Biochemist: The target is Immunity protein 50 from Cytophagales, possibly just one domain of it: MEIELEELLSNYVVGDGQISTLKINLDYHDDSKSTTTVELFIRKRAKKDKLEKCKIELQFEKVIEVGISEDFGSSYYSDITLVKQENGSYYFSLDPYGNTGQPHADDNLVITAKSLYIHIEGKKAASDIKS

The starting minibinder is: RPDTDPAPIFDDDDGPYEVEVYRRDGADGEWEPVKNQTITINGVVITVDVDEDDGLLNVVIDWTGNDPDADTDDRFFLRIRKLPPQ

In silico complex, binder last:
Amino acid sequence: MEIELEELLSNYVVGDGQISTLKINLDYHDDSKSTTTVELFIRKRAKKDKLEKCKIELQFEKVIEVGISEDFGSSYYSDITLVKQENGSYYFSLDPYGNTGQPHADDNLVITAKSLYIHIEGKKAASDIKS
Amino acid sequence: RPDTDPAPIFDDDDGPYEVEVYRRDGADGEWEPVKNQTITINGVVITVDVDEDDGLLNVVIDWTGNDPDADTDDRFFLRIRKLPPQ
């Protein structure tokens, strides 16, 4: 199920999660073919203040910038930055400097791309209408 | 962490495009470069494919097999830097 960035940030707890997969495909000669896909285990806000585990895929396309210097001592992360910048590009960091929620020069695990597609792994509920 | 000054996998003056992947076997091991291989560190599978002639990089890190109870001092280190053209 594809969702918008605003829905992700409103209805999910994206912090304090776990990295499942990181895929980086760069074409040095053609940024329009460069992609990065990040799969994360996060939590969805449910009724009665419940948090339900779910898996998301962040699919970055037309990747402009990558900045990673990591030993990945753990697959768990605490804070993220994920924003649409004024120029229309998307900025993502899994190791942001400070708790600002905004791009910072000292951020690590940085991906900047022209396009972002967000997919949530979950059950289809199409038959629920019959009740 | 390894010294960050080994030559990058792509040695091309046309763009600021660096890829460095290293592994270390045990706490006393030396950091050794990883290129065009698949390695496994504490259940984490790392695949690095580089085509220098076509300027293509594929790095996949898959944590699904990660064993957080693994008591090894084996480590990997990844540095990728890609800046916008110009």

Structural biologist: All structures and binding outcomes here are computer predictions, not measurements.

Biochemist: What happens with Y17M, F76G and R79T in the binder?

Structural biologist: The mutant is predicted to be tolerated. Met17 lies against the target's Leu26 and Tyr28 as tyrosine does, so a flexible hydrophobic side chain seems adequate. Gly76 gives up close contact with target Phe72, but binder Ile41 meets that ring, perhaps compensating. Position 79 stays peripheral. The starting design remains our template, the best so far.

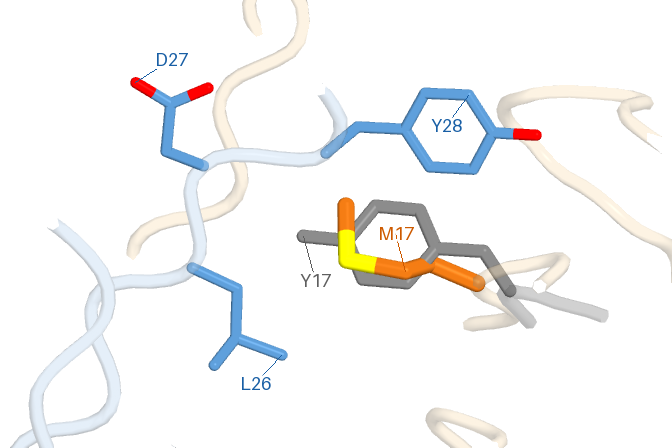
Y17M near target Leu26, Asp27 and Tyr28, with the old side chain gray, the new one orange and target residues blue. Throughout, dashed lines are the polar contacts of just the one model drawn; only those that persist from model to model count as bonds in the text.

Biochemist: And G15L, N58L and R79N?

Structural biologist: Predicted binding is essentially unchanged. Leu15, in a loop, reaches target Tyr28, while binder Asp12 loses it, possibly an even trade. Leu58 settles against target Asn25, and Asn79 remains marginal.

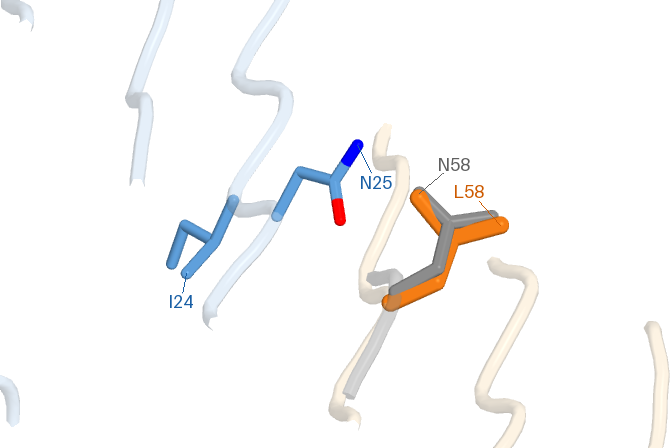
N58L beside target Ile24 and Asn25.

Biochemist: How about D12N, D54E and L57K?

Structural biologist: These are predicted to be tolerated. Asn12 lets go of target Tyr28, while Glu54 forms a backbone hydrogen bond with target His29. Lys57 loses leucine's packing against target Leu26 but keeps the backbone pairing, which may matter more in this strand.

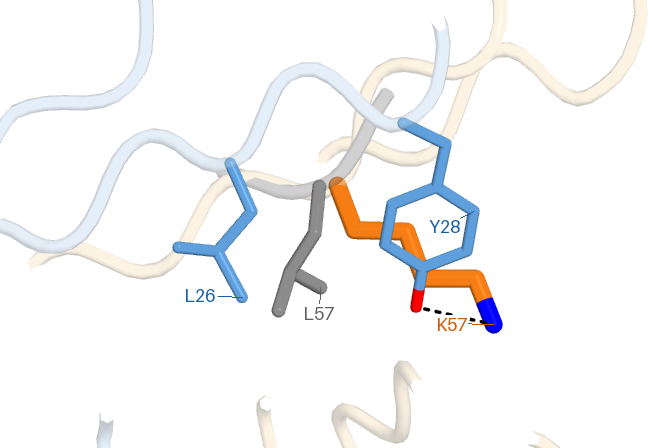
L57K with target Leu26 and Tyr28.

Biochemist: What do D14A, R79E and R81K do?

Structural biologist: They make no appreciable difference to predicted binding. Ala14 only grazes target Tyr28. Positions 79 and 81 merely brush the target's strand from Val66 to Ser69, before and after, which may be why even a charge reversal passes.

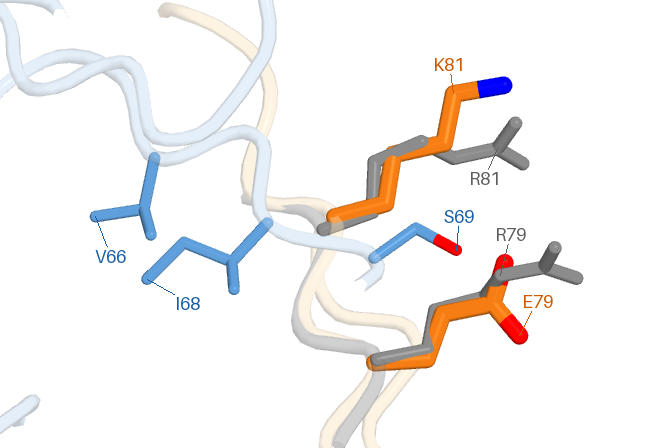
R79E and R81K near target Val66, Ile68 and Ser69.

Biochemist: Suppose we take D12Q, G15F and N66V.

Structural biologist: The predicted effect is neutral. Gln12 leaves target Tyr28, Phe15 hardly reaches it, and Val66 loses a faint contact with target Ser75. Binder Arg1's hydrogen bond to target Ser69 also disappears, so it looks dispensable.

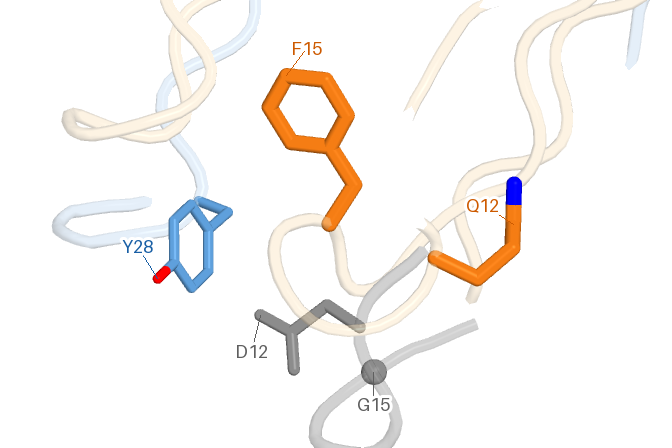
D12Q and G15F around target Tyr28.

Biochemist: What about Y17F with I61L?

Structural biologist: Both together are predicted to be tolerated. Phe17 still covers target Leu26 and Tyr28, suggesting the hydroxyl adds little in this pose. Leu61 keeps its backbone pairing and packing with target Leu22, though it loses target Phe72.

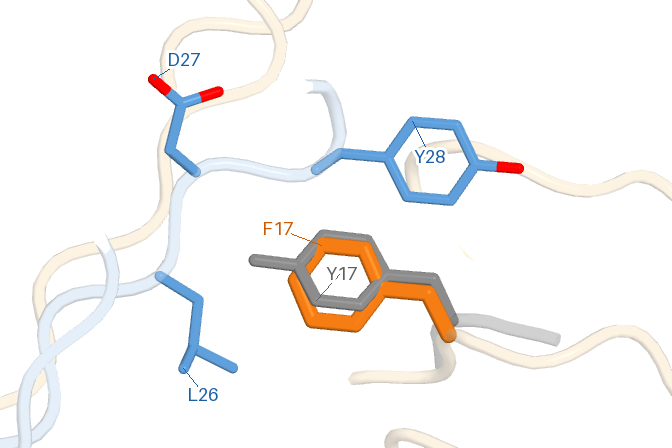
Y17F beside target Leu26, Asp27 and Tyr28.

Biochemist: And L56I, N58I and V60Y, along one binder strand?

Structural biologist: Binding is predicted to stay about level. Ile58 gains target Asn25, and Tyr60 extends from target Lys23 to Thr21, but Ile56 loosens against target Asp27. These partners are polar, so extra hydrophobic bulk may earn little.

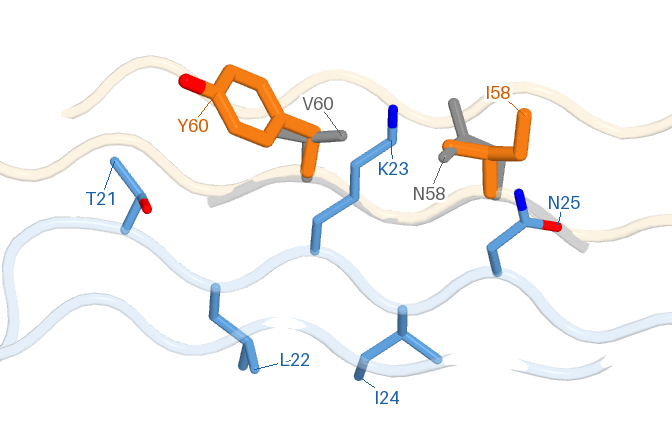
V60Y and N58I opposite the target strand from Thr21 to Asn25.

Biochemist: How do D14Q and F77Y fare?

Structural biologist: They are predicted to neither strengthen nor weaken binding. Position 14 still has no lasting contact. Tyr77 adds a hydrogen bond to target Ser69 and stays against Glu70, but loses Asp71, plausibly cancelling the gain.

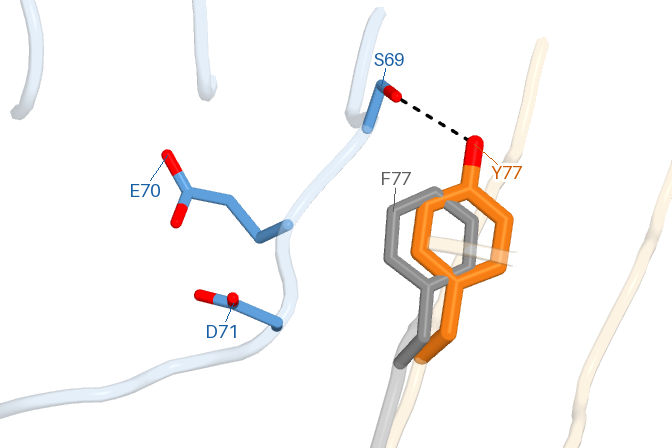
F77Y with target Ser69, Glu70 and Asp71.

Biochemist: What of D54K and L83Y?

Structural biologist: This pair is predicted to be tolerated. Like the residues they replace, Lys54 only skims target Asp27 and His29, and Tyr83 skims target Ile64. Both seem too peripheral for charge or size to count.

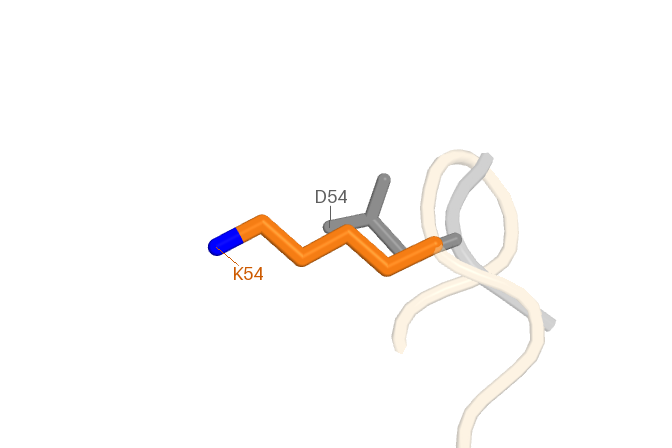
D54K, with no target residue near enough to draw.

Biochemist: And D62L with L83N?

Structural biologist: That combination is predicted to weaken binding. Leu62, like aspartate, scarcely meets target Ser20 and Thr21. Asn83 trades a slight touch of target Ile64 for a backbone hydrogen bond with Tyr28, hinting at rearrangement. Binder Ile61 loses target Phe72 and binder Asp12 loses Tyr28, but tolerated mutants share those losses, so the contacts leave the decline unexplained.

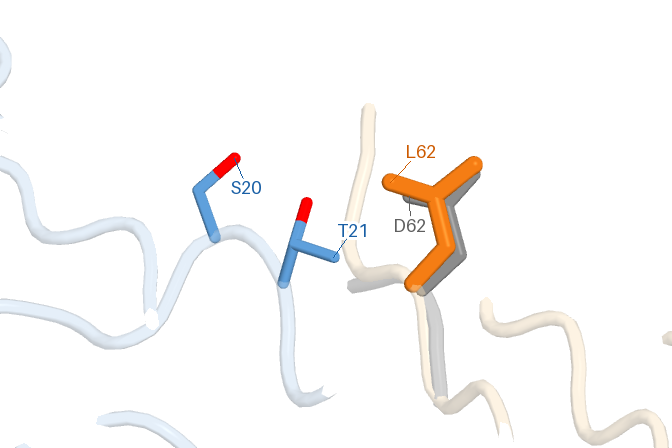
D62L near target Ser20 and Thr21.

Biochemist: What follows from I61R, F77Q and R81V?

Structural biologist: They are predicted to be severely damaging, and no reliable binding arrangement emerges. In the template, Ile61 nestles against target Leu22 and Phe72, Phe77 covers target Ser69 to Asp71, and Arg81 is marginal. A long, charged arginine in that hydrophobic site is a plausible cause, but the three changes cannot be separated.

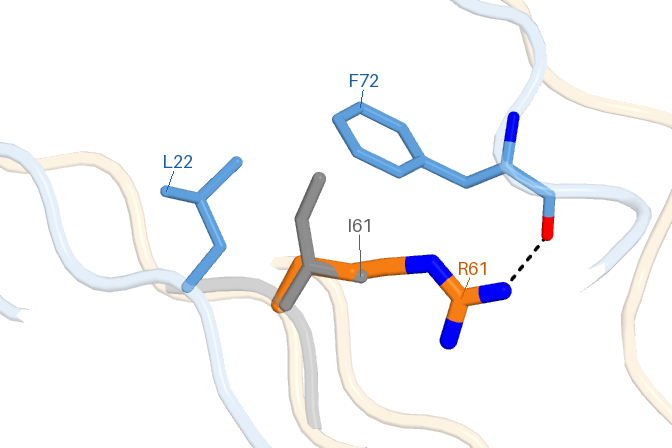
I61R with target Leu22 and Phe72.

Biochemist: How about D54R, L57E and I61A?

Structural biologist: Predicted binding holds roughly steady. Glu57 and Ala61 give up side-chain packing yet keep their backbone hydrogen bonds to target Leu26 and Leu22, respectively. Arg54 stays peripheral. Since alanine passes at 61, merely losing isoleucine seems unlikely to explain the previous mutant.

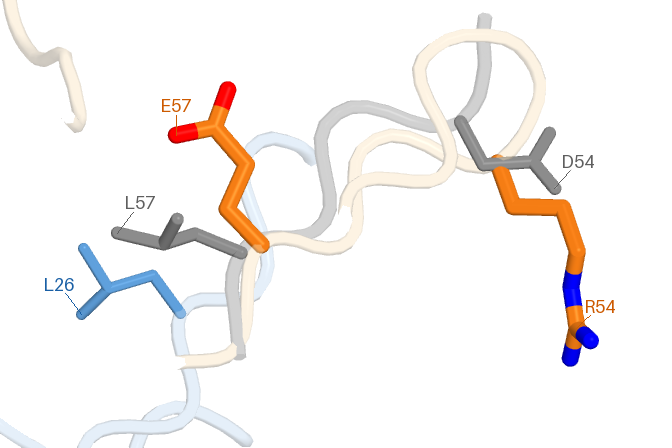
L57E and D54R, shown with target Leu26.

Biochemist: What do F76L and F77W give?

Structural biologist: The pair is predicted to strengthen binding and becomes the template. Leu76 retains contact with target Phe72 and takes over backbone pairing with target Glu70 from binder Leu78, suggesting the strand slides by two residues. Trp77 rests on target Ser69, releasing Glu70 and Asp71. Elsewhere, binder Tyr17 gains target Asp31 and Ser34 and hydrogen-bonds to the backbone of target Val63. The new register may fit better, though neither change can be credited alone.

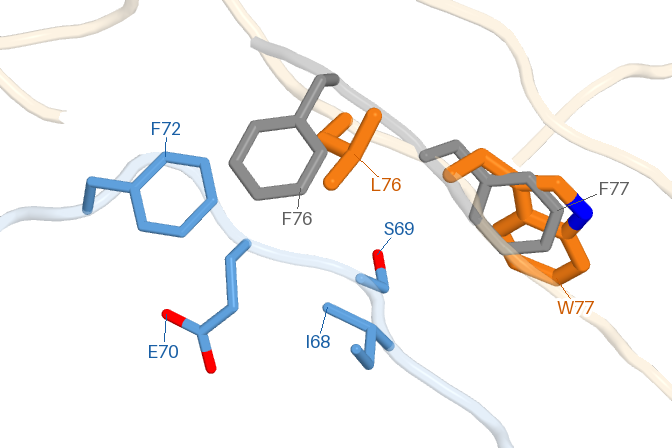
F76L and F77W with target Ile68, Ser69, Glu70 and Phe72, the old binder overlaid on the new pose.

Biochemist: And F10V, Y17N and N66W on that template?

Structural biologist: These are predicted to be damaging. Val10 loses phenylalanine's contact with target Tyr28. Asn17 abandons tyrosine's whole site, including target Leu26 and Tyr28 and the hydrogen bonds to Ser34 and Val63. Trp66 lies along target Ser74 to Tyr76 but forfeits asparagine's hydrogen bonds to the backbone of Phe72 and Ser75. The pose shifts and binder Leu78 pairs with target Glu70 again, so the lost contacts may have been stabilizing the new register.

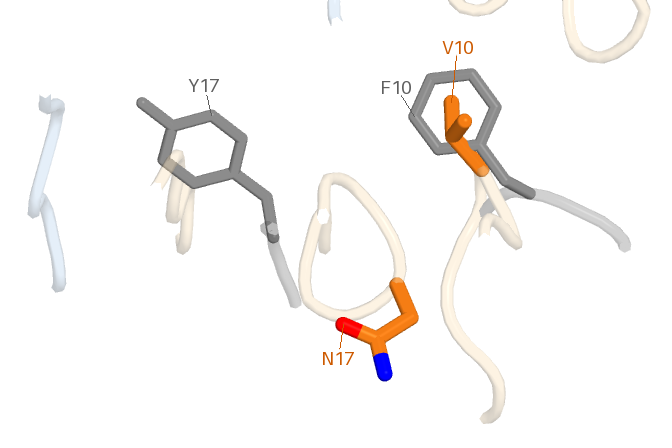
Y17N and F10V, the old binder overlaid on the new pose, with no target residue near enough to draw.

Biochemist: What about P16L, E30D and V60T?

Structural biologist: This mutant is predicted to be advantageous, and it becomes the template. Pro16 touches target Tyr28 and Asp31, whereas Leu16 spans that entire loop, including His29 and Asp30, and forms a backbone hydrogen bond with Tyr28. Unlike proline, leucine has an amide hydrogen to donate. Binder position 30 stays clear of the target, and Thr60 keeps target Lys23. P16L is therefore the likeliest contributor, although it is not isolated.

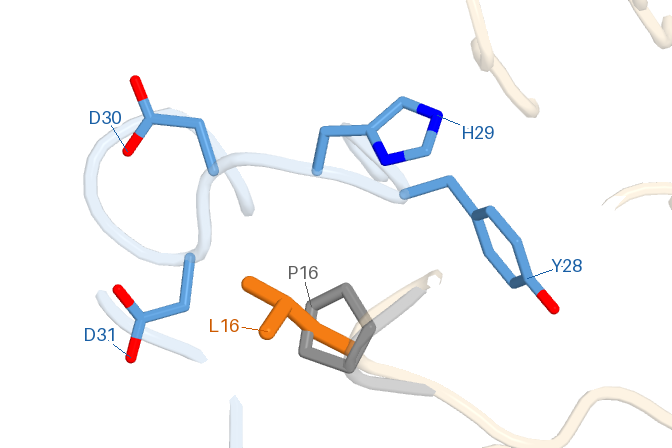
P16L against target Tyr28, His29, Asp30 and Asp31.

Biochemist: And I80M with K82R?

Structural biologist: They are predicted to be tolerated, without improving on the template. Met80 keeps target Ile24, Leu26 and Val66 and adds Val63. Arg82 preserves the salt bridge to target Asp31 and backbone pairing with Ile64. Binder Leu16 and Trp77 lose packing with target Tyr28 and Ser69, respectively, perhaps offsetting any gain.

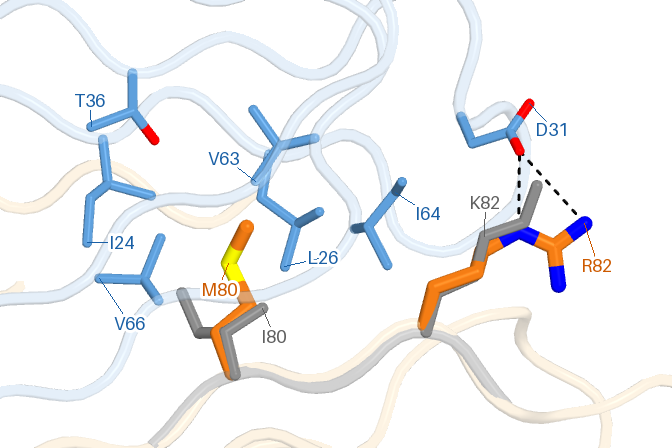
I80M and K82R among target Ile24, Leu26, Asp31, Thr36, Val63, Ile64 and Val66.

Biochemist: Which design is best overall?

Structural biologist: The one carrying P16L, E30D, V60T, F76L and F77W. It has a confidently modelled interface and is predicted to bind far better than the start: RPDTDPAPIFDDDDGLYEVEVYRRDGADGDWEPVKNQTITINGVVITVDVDEDDGLLNVTIDWTGNDPDADTDDRLWLRIRKLPPQ

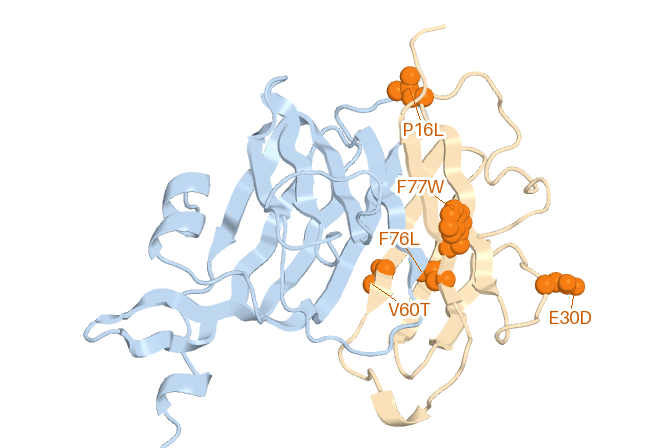
The final complex, with the target pale blue, the binder pale orange and side chains differing from the start as orange spheres.

Biochemist: So what does this target want from a binder?

Structural biologist: The predictions favor backbone pairing along two target strands. Binder positions 55 to 63 run beside target Tyr28 to Ser20, and positions 76 to 82 beside target Glu70 to Ile64.

Hydrophobic side chains fill the space between. Binder Leu78 and Ile80 meet target Ile24 and Val66, while binder Ile41, Val44, Ile46, Ile61, Trp63 and Leu76 surround target Phe72. Trp63 also covers target Ile19 to Leu22, though it is never varied. Leu76 is favored together with Trp77.

At the target's Tyr28 loop, the favored binder has an aromatic at 10, leucine at 16, tyrosine at 17 and a positive charge at 82 for Asp31. At the other end, binder Asn66 supplies hydrogen bonds to the target's backbone.

The predictions argue against shrinking 10 and 17 while enlarging 66, against D62L with L83N, and most strongly against arginine at 61 combined with F77Q and R81V. Extra bulk facing the target's polar Thr21, Lys23 and Asn25 brings no predicted benefit.